# Replacements in an antibody against Dixin

The antibody Fv covered a patch of Dixin, a protein from Protostomia, made of β-strands and a connecting loop. The strands offered hydrophobic side chains, while the loop offered backbone groups and threonines for hydrogen bonding.

Target sequence: MERTSTCNNTDGTINKKEKRCSNASNEPFTKVIYFTDRTVTPFMSCINKRLGDVTLRDFKTLFDRPGNFRFHFKSHDPEYGLVKEEILNDDDSLPGVDGKIIAWVEEDLD

Starting antibody: VH: QVQLVQSGAEVKKPGSSVKVSCKASGGTSDNYAISWVRQAPGQGLEWMGRIIPIIDMANYAQKFQGRVTITADKSTSTAYMELSSLRSEDTAVYYCAREDLGPPSIGGDGGMDVWGQGTAVTVSS VL: DIQMTQSPSSLSASVGDRVTITCRASQSISRYLSWYQQKPGKAPKLLIYAASRLQSGVPSRFSGSGSGTDFTLTITSLQPEDFATYYCQQDSKLPITFGQGTKVEIK

Folding the sequences together gives this model.
Amino acid sequence: MERTSTCNNTDGTINKKEKRCSNASNEPFTKVIYFTDRTVTPFMSCINKRLGDVTLRDFKTLFDRPGNFRFHFKSHDPEYGLVKEEILNDDDSLPGVDGKIIAWVEEDLD
Amino acid sequence: QVQLVQSGAEVKKPGSSVKVSCKASGGTSDNYAISWVRQAPGQGLEWMGRIIPIIDMANYAQKFQGRVTITADKSTSTAYMELSSLRSEDTAVYYCAREDLGPPSIGGDGGMDVWGQGTAVTVSS
Amino acid sequence: DIQMTQSPSSLSASVGDRVTITCRASQSISRYLSWYQQKPGKAPKLLIYAASRLQSGVPSRFSGSGSGTDFTLTITSLQPEDFATYYCQQDSKLPITFGQGTKVEIK
Repeated sequence: MERTSTCNNTDGTINKKEKRCSNASNEPFTKVIYFTDRTVTPFMSCINKRLGDVTLRDFKTLFDRPGNFRFHFKSHDPEYGLVKEEILNDDDSLPGVDGKIIAWVEEDLD
Repeated sequence: QVQLVQSGAEVKKPGSSVKVSCKASGGTSDNYAISWVRQAPGQGLEWMGRIIPIIDMANYAQKFQGRVTITADKSTSTAYMELSSLRSEDTAVYYCAREDLGPPSIGGDGGMDVWGQGTAVTVSS
Repeated sequence: DIQMTQSPSSLSASVGDRVTITCRASQSISRYLSWYQQKPGKAPKLLIYAASRLQSGVPSRFSGSGSGTDFTLTITSLQPEDFATYYCQQDSKLPITFGQGTKVEIK
């Protein structure tokens, strides 16, 4: 990174134009890019854990919306290559691609 | 402050290709989508496609699928649009435009907030 | 594709007038609508995003409203620099689409 930036997962007090999340204390973090049903432009934020430690519960805390949702994550499948993998259990770790979590959040209207 | 600077005007023959560049200056991050939008003389704005470099995703309007390729070079902060099999109706000004990515309450609500100056492409028969 | 239809296609107005431009989407786009101003020979400039949010540096005489399919851009006291063409744009679904434009001219 050419510049220091701050994480945008706080209550909108951080400059929206500046950056991907980072942390001056060198604590681990994972970039999260996610799409919703409502718009074609994804949102970008971060979770202050290394990729292997990020769970669906962590993502739901970031997303923080009322309602029922389904969550799919970009993942490498040994047979089919890049796929969207649905994660159901809050304690399951999330897959990543190139060190990032890429997600699709769908409203579950059932 | 971020600016998008595009390559210069081009005159092309039918059947050829054009590749337009769009370089970000004044501080760069991976937190943007780059769209390409064209405007024929006296006409409105037409979205051609976009790239989201951080996730290596490109999307194209169906009208241009198969003729347009949009790429990005992160090391030079430059996006490219290449349009092939040019015809006279491709005569237009081609703009790149940038949309900030961010959390829903801040920057991720849409809007192309920075535009290049435009690149005029003339396809002469 | 989502069609965006602006009304009127053109209008004539005087400095100080209140100008209202409408934009209708062929299906719901929630609040994912932006307004742009374009002057001849220049790139478009973002005025309003998310239907009603004013872009930084844009005068407060510009405002946007609406949700779903019907949206409005209002200029409460038209200034000489506001004579331009205005476009709405949705980004709810791909492909991203623009309205056909509304030209605001000196009366």

All structures and changes in binding were computed predictions, not measurements. Antibody residues are labelled heavy or light and numbered sequentially along each chain.

At the start, heavy CDR-H2 lay against target Ile33, Phe35 and Ile102, and heavy CDR-H3 ran along target Thr41 to Met44. The light chain held the target loop from Arg38 to Val40. Each design was made from, and compared with, the best one so far, called the baseline.

## Design 1: heavy Gly26Asp

Heavy Gly26Asp, in CDR-H1, increased predicted affinity and entered the baseline. Neither residue made a steady contact with the target. The antibody shifted and heavy Ile54 left target Met44, but these contacts did not explain the gain.

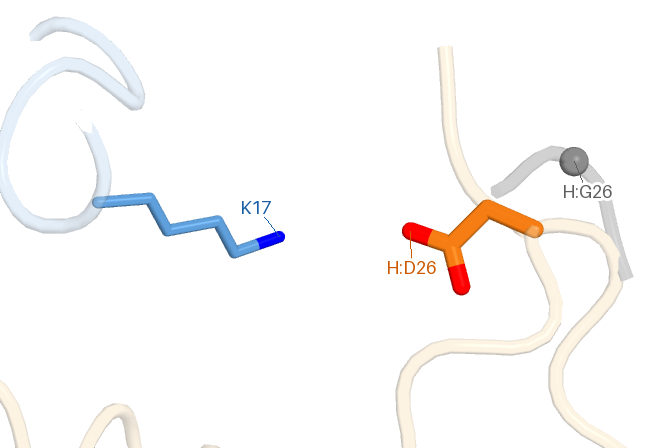
Heavy Gly26Asp near target Lys17, with the old side chain gray, the new one orange and the target blue. In every panel, a dashed line is a polar contact in that particular model; a bond that most other predictions lack is treated as absent in the text.

## Design 2: light Ser30Trp

Light Ser30Trp, in CDR-L1, was predicted to be helpful and was kept. Serine had only grazed target Arg38, whereas tryptophan rested against it, probably because a broad aromatic ring suits arginine's flat, charged group. In the shifted complex, heavy Asp100 also formed a salt bridge with target Arg20, which may have contributed.

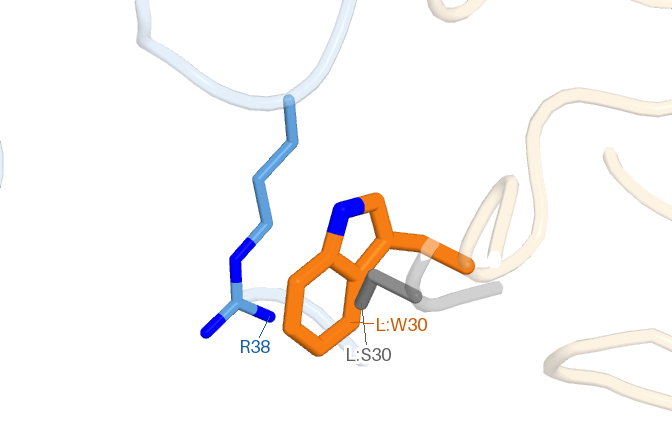
Light Ser30Trp with target Arg38.

## Design 3: light Tyr32Val

The CDR-L1 replacement light Tyr32Val left predicted affinity about the same, so the baseline stood. Tyrosine had touched target Arg38 and Thr39, while the smaller valine reached only Thr39. The ring seemed dispensable, perhaps because light Trp30 already covered that arginine.

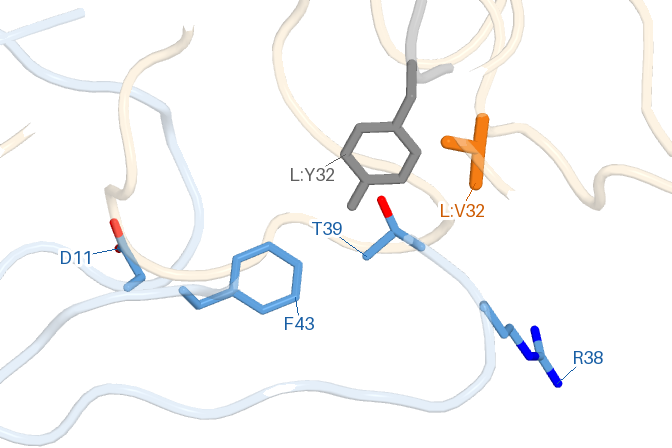
Light Tyr32Val with target Asp11, Arg38, Thr39 and Phe43.

## Design 4: heavy Pro103Asp, light Tyr32Val and light Asp91Met

Together, heavy Pro103Asp, light Tyr32Val and light Asp91Met increased predicted affinity, and all three were carried forward. In CDR-H3, heavy Pro103 had leaned on target Lys19; aspartate instead lay against target Arg20 and formed a salt bridge, while heavy Asp100 lost its own bridge to that residue. Light Val32 again kept only target Thr39. In CDR-L3, light Met91 preserved the hydrogen bonds to target Thr39 and Val40, which came from its backbone.

Elsewhere, heavy Arg50 gained packing against target Val40, and heavy Ile54 against target Lys31. Heavy Leu101 exchanged a backbone hydrogen bond with target Met44 for packing. The new charge pair was a plausible source of the gain, but no single replacement could be credited.

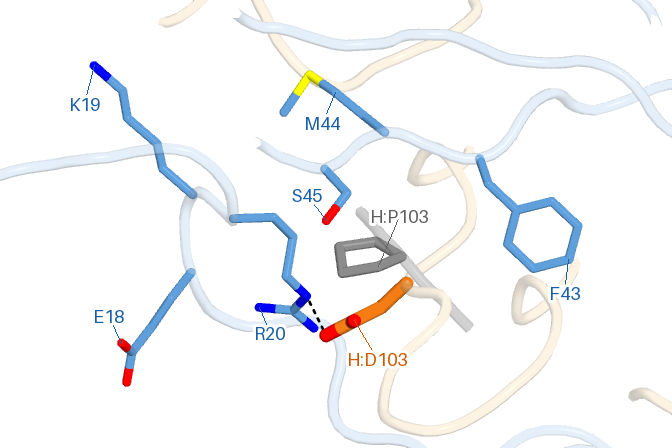
Heavy Pro103Asp with target Glu18 to Arg20 and Phe43 to Ser45.

## Design 5: heavy Asp100Met

Heavy Asp100Met, in CDR-H3, was predicted to be harmful and was dropped. Both side chains merely brushed target Thr41, but their neighbours suffered: heavy Glu99 lost its hydrogen bond and packing with that threonine, and heavy Leu101 left target Pro42. The aspartate may therefore have helped position the loop.

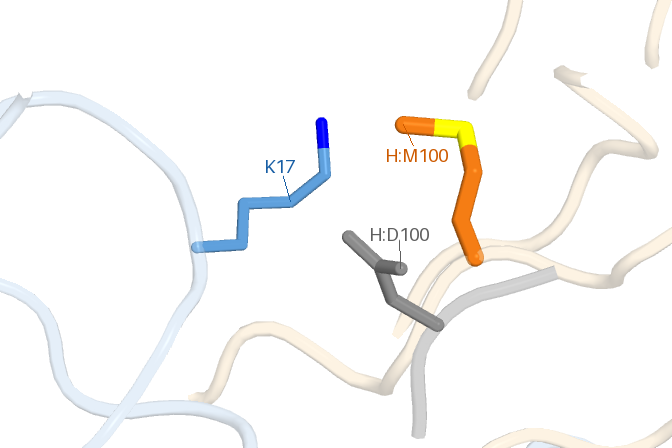
Heavy Asp100Met near target Lys17, with the old antibody overlaid on the new pose.

## Design 6: heavy Asn31Trp

Predicted affinity hardly moved with heavy Asn31Trp in CDR-H1, and asparagine stayed. Tryptophan retained the contact with target Met44 and added target Arg20 and Cys21, while heavy Pro104 reached target Tyr34 and Leu62. Touching more of the target was evidently not enough.

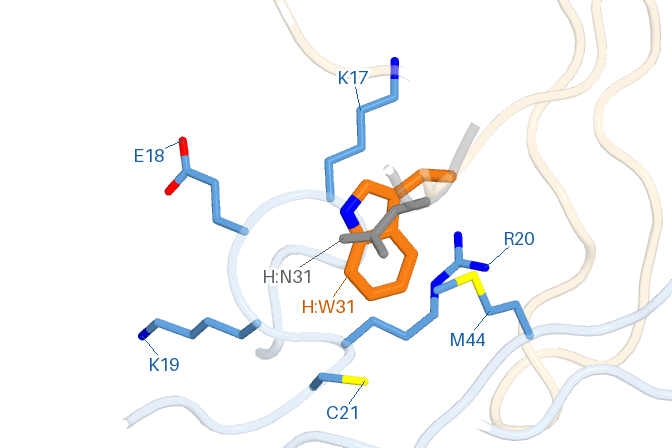
Heavy Asn31Trp with target Lys17 to Cys21 and Met44.

## Design 7: heavy Asp109Phe

In CDR-H3, heavy Asp109Phe was predicted to be harmless but no improvement, and was not adopted. Aspartate had skimmed target Thr39 and Thr41; phenylalanine settled against target Thr39 and Phe43. Aromatic rings often pair well, and the contacts did not reveal why this pair added nothing.

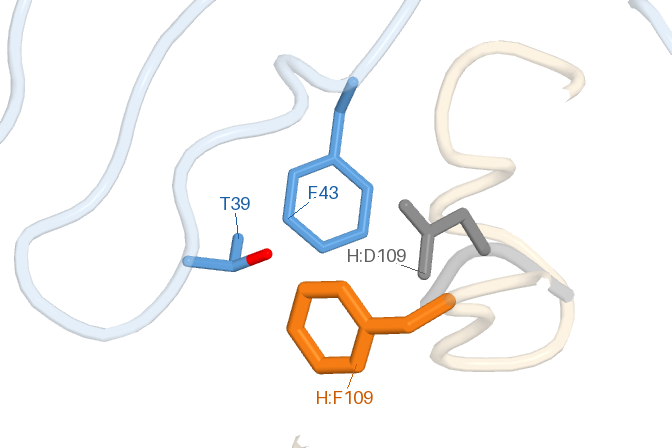
Heavy Asp109Phe with target Thr39 and Phe43, the old antibody overlaid on the new pose.

## Design 8: heavy Gly110Leu

Heavy Gly110Leu, also in CDR-H3, was predicted to be neutral, leaving the baseline unchanged. Neither residue engaged the target steadily. Heavy Asp103 lost its packing against target Arg20, apparently at little cost.

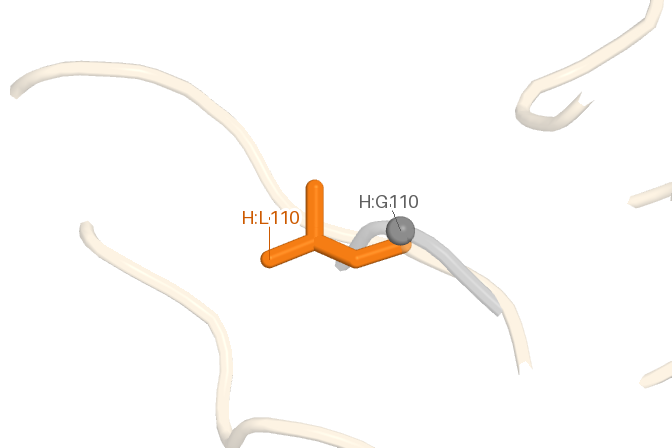
Heavy Gly110Leu, with the old antibody overlaid on the new pose and no target residue close enough to draw.

## Design 9: heavy Asp103Pro, light Trp30Arg and light Val32Tyr

With heavy Asp103Pro, light Trp30Arg and light Val32Tyr combined, predicted affinity decreased, and the set was discarded. Proline gave up the salt bridge to target Arg20, and neighbouring heavy Gly102 lost its backbone hydrogen bond to target Pro42. Light Arg30 still touched target Arg38 but put two positive charges together, while light Tyr32 regained its contact with that target residue. The lost bridge and the new repulsion were both likely costs, though their effects could not be separated.

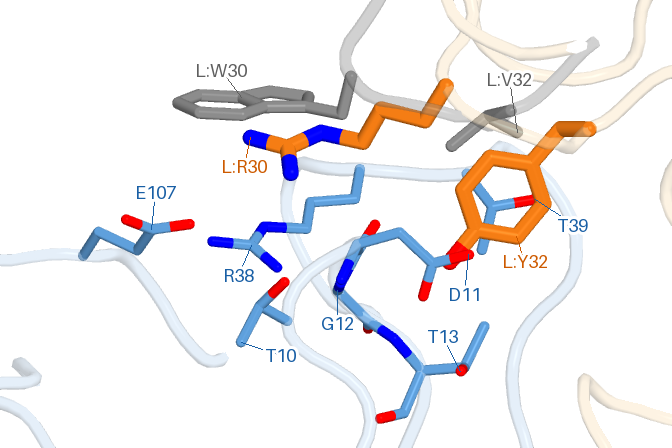
Light Val32Tyr and Trp30Arg with target residues including Asp11, Arg38 and Thr39.

## Design 10: heavy Asp113Gln

Heavy Asp113Gln made no real difference to predicted affinity and was set aside. This CDR-H3 position had no lasting target contact with or without its charge, although heavy Pro104 picked up target Tyr34.

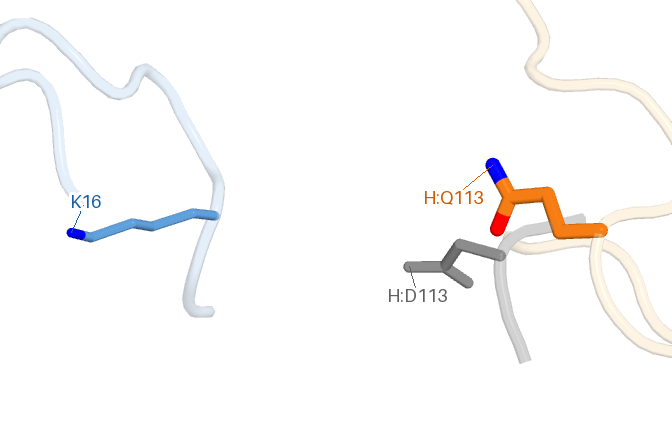
Heavy Asp113Gln near target Lys16.

## Design 11: light Ser92Ala

Light Ser92Ala, in CDR-L3, was predicted to be harmless, without displacing the baseline. Serine had hydrogen-bonded to the backbone of target Arg38, whereas alanine, lacking a hydroxyl, only grazed the loop. Light Val32 also slipped off target Thr39. Neither contact appeared essential.

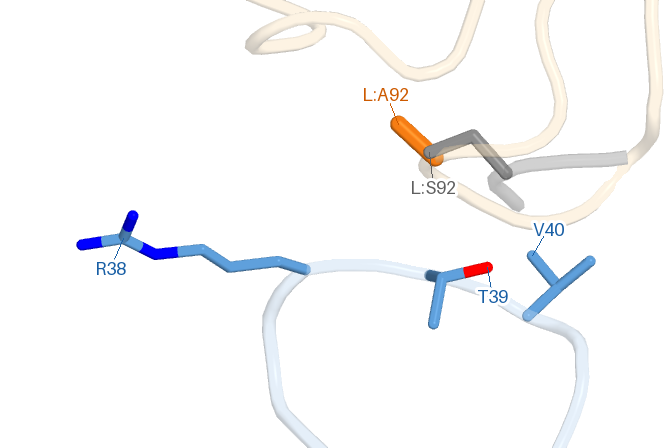
Light Ser92Ala with target Arg38, Thr39 and Val40.

## Design 12: heavy Asp30Glu, heavy Gly110Ser and light Leu94Trp

Combining heavy Asp30Glu, heavy Gly110Ser and light Leu94Trp left predicted affinity level, so none was kept. In CDR-H1, the longer glutamate formed a salt bridge with target Lys31, which aspartate had scarcely reached. Heavy Ser110 found no steady partner, and light Trp94 in CDR-L3 covered target Val40 as leucine had. Heavy Arg50 traded packing against target Val40 for a hydrogen bond to target Thr41. These changes may have been small or may have cancelled.

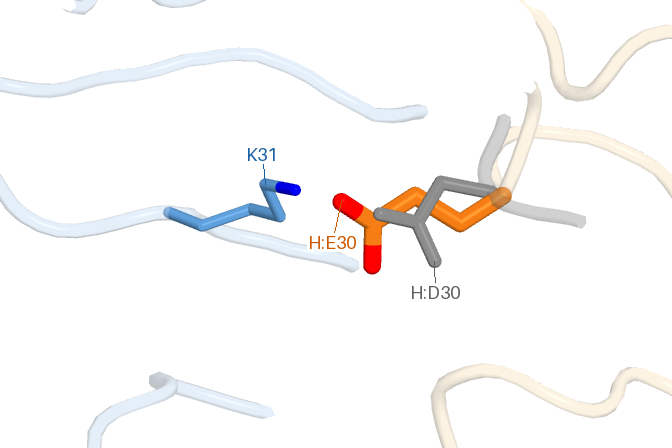
Heavy Asp30Glu with target Lys31.

## Design 13: light Lys93Asn

Predicted affinity held steady with light Lys93Asn in CDR-L3, and lysine remained. Both residues made only glancing contact with target Val40, suggesting that the charge mattered little.

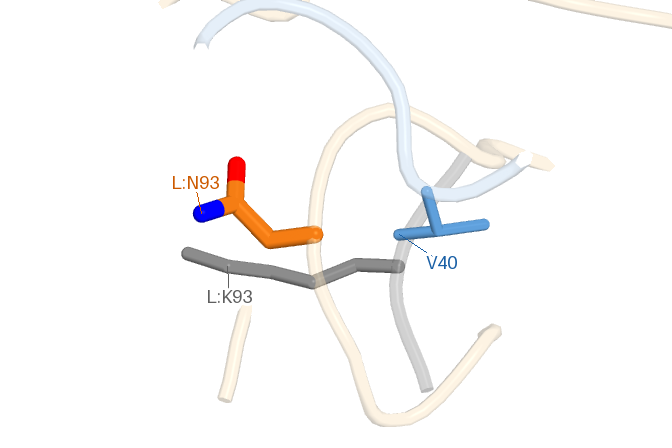
Light Lys93Asn with target Val40.

## Design 14: light Ser92His

Light Ser92His was predicted to be neutral and was not retained. Histidine kept the hydrogen bond to the backbone of target Arg38 and also lay against that residue. Since serine, alanine and histidine fared alike, this CDR-L3 position seemed tolerant.

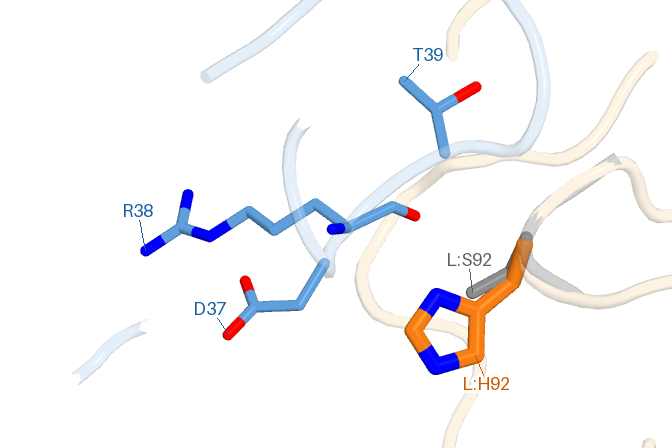
Light Ser92His with target Asp37, Arg38 and Thr39, the old antibody overlaid on the new pose.

## Design 15: light Tyr49Phe

The framework replacement light Tyr49Phe left predicted affinity essentially unchanged, and the baseline stood. Neither ring contacted the target consistently, so the hydroxyl probably added little. Heavy Ile54 moved off target Lys31 without an evident penalty.

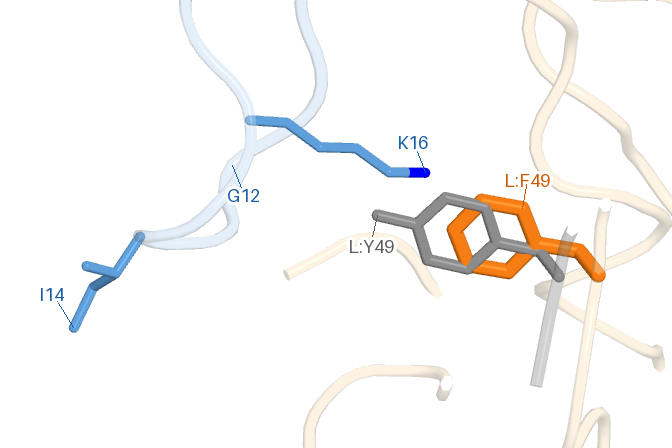
Light Tyr49Phe near target Gly12, Ile14 and Lys16.

## The resulting antibody

Design 4 was the best overall, with a large increase in predicted affinity over the start and a confidently modelled interface. It carried heavy Gly26Asp and Pro103Asp, and light Ser30Trp, Tyr32Val and Asp91Met.

Final sequence: VH: QVQLVQSGAEVKKPGSSVKVSCKASDGTSDNYAISWVRQAPGQGLEWMGRIIPIIDMANYAQKFQGRVTITADKSTSTAYMELSSLRSEDTAVYYCAREDLGDPSIGGDGGMDVWGQGTAVTVSS VL: DIQMTQSPSSLSASVGDRVTITCRASQSIWRVLSWYQQKPGKAPKLLIYAASRLQSGVPSRFSGSGSGTDFTLTITSLQPEDFATYYCQQMSKLPITFGQGTKVEIK

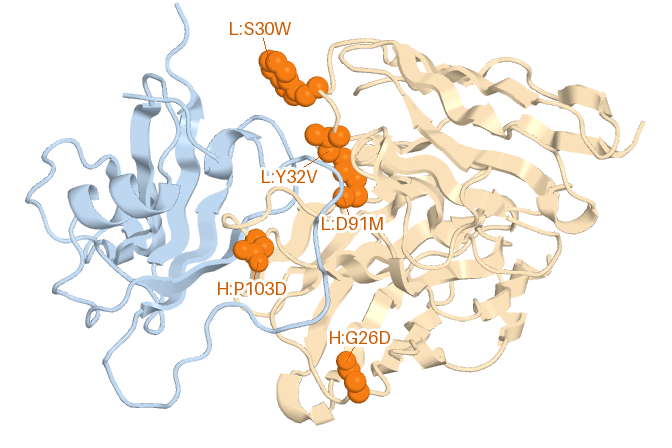
The whole final complex, with the target pale blue, the antibody pale orange and the replaced side chains as orange spheres.

## What this target wanted from a binder

The predictions favored a hydrophobic core beside a run of backbone hydrogen bonds. Heavy Ile52, Ile54, Ile55 and Met57 covered the patch around target Ile33 and Phe35, heavy Leu101 and Pro104 covered target Pro42 to Ser45, and light Leu94 and Ile96 met target Val40. Heavy Arg50, Glu99 and Gly102 and the backbone of light Met91 supplied hydrogen bonds. Most of these positions were never varied, so their roles were inferred from the structures.

Around that core, the predictions favored a large aromatic residue at light 30 against target Arg38 and, as part of a combination, an acid at heavy 103 facing target Arg20. They also preferred aspartate to glycine at heavy 26 and to methionine at heavy 100, despite little direct contact. They argued against combining a positive charge at light 30 with loss of the acid at heavy 103, and gave no reward for extra bulk at heavy 31, 109 or 110 or light 92.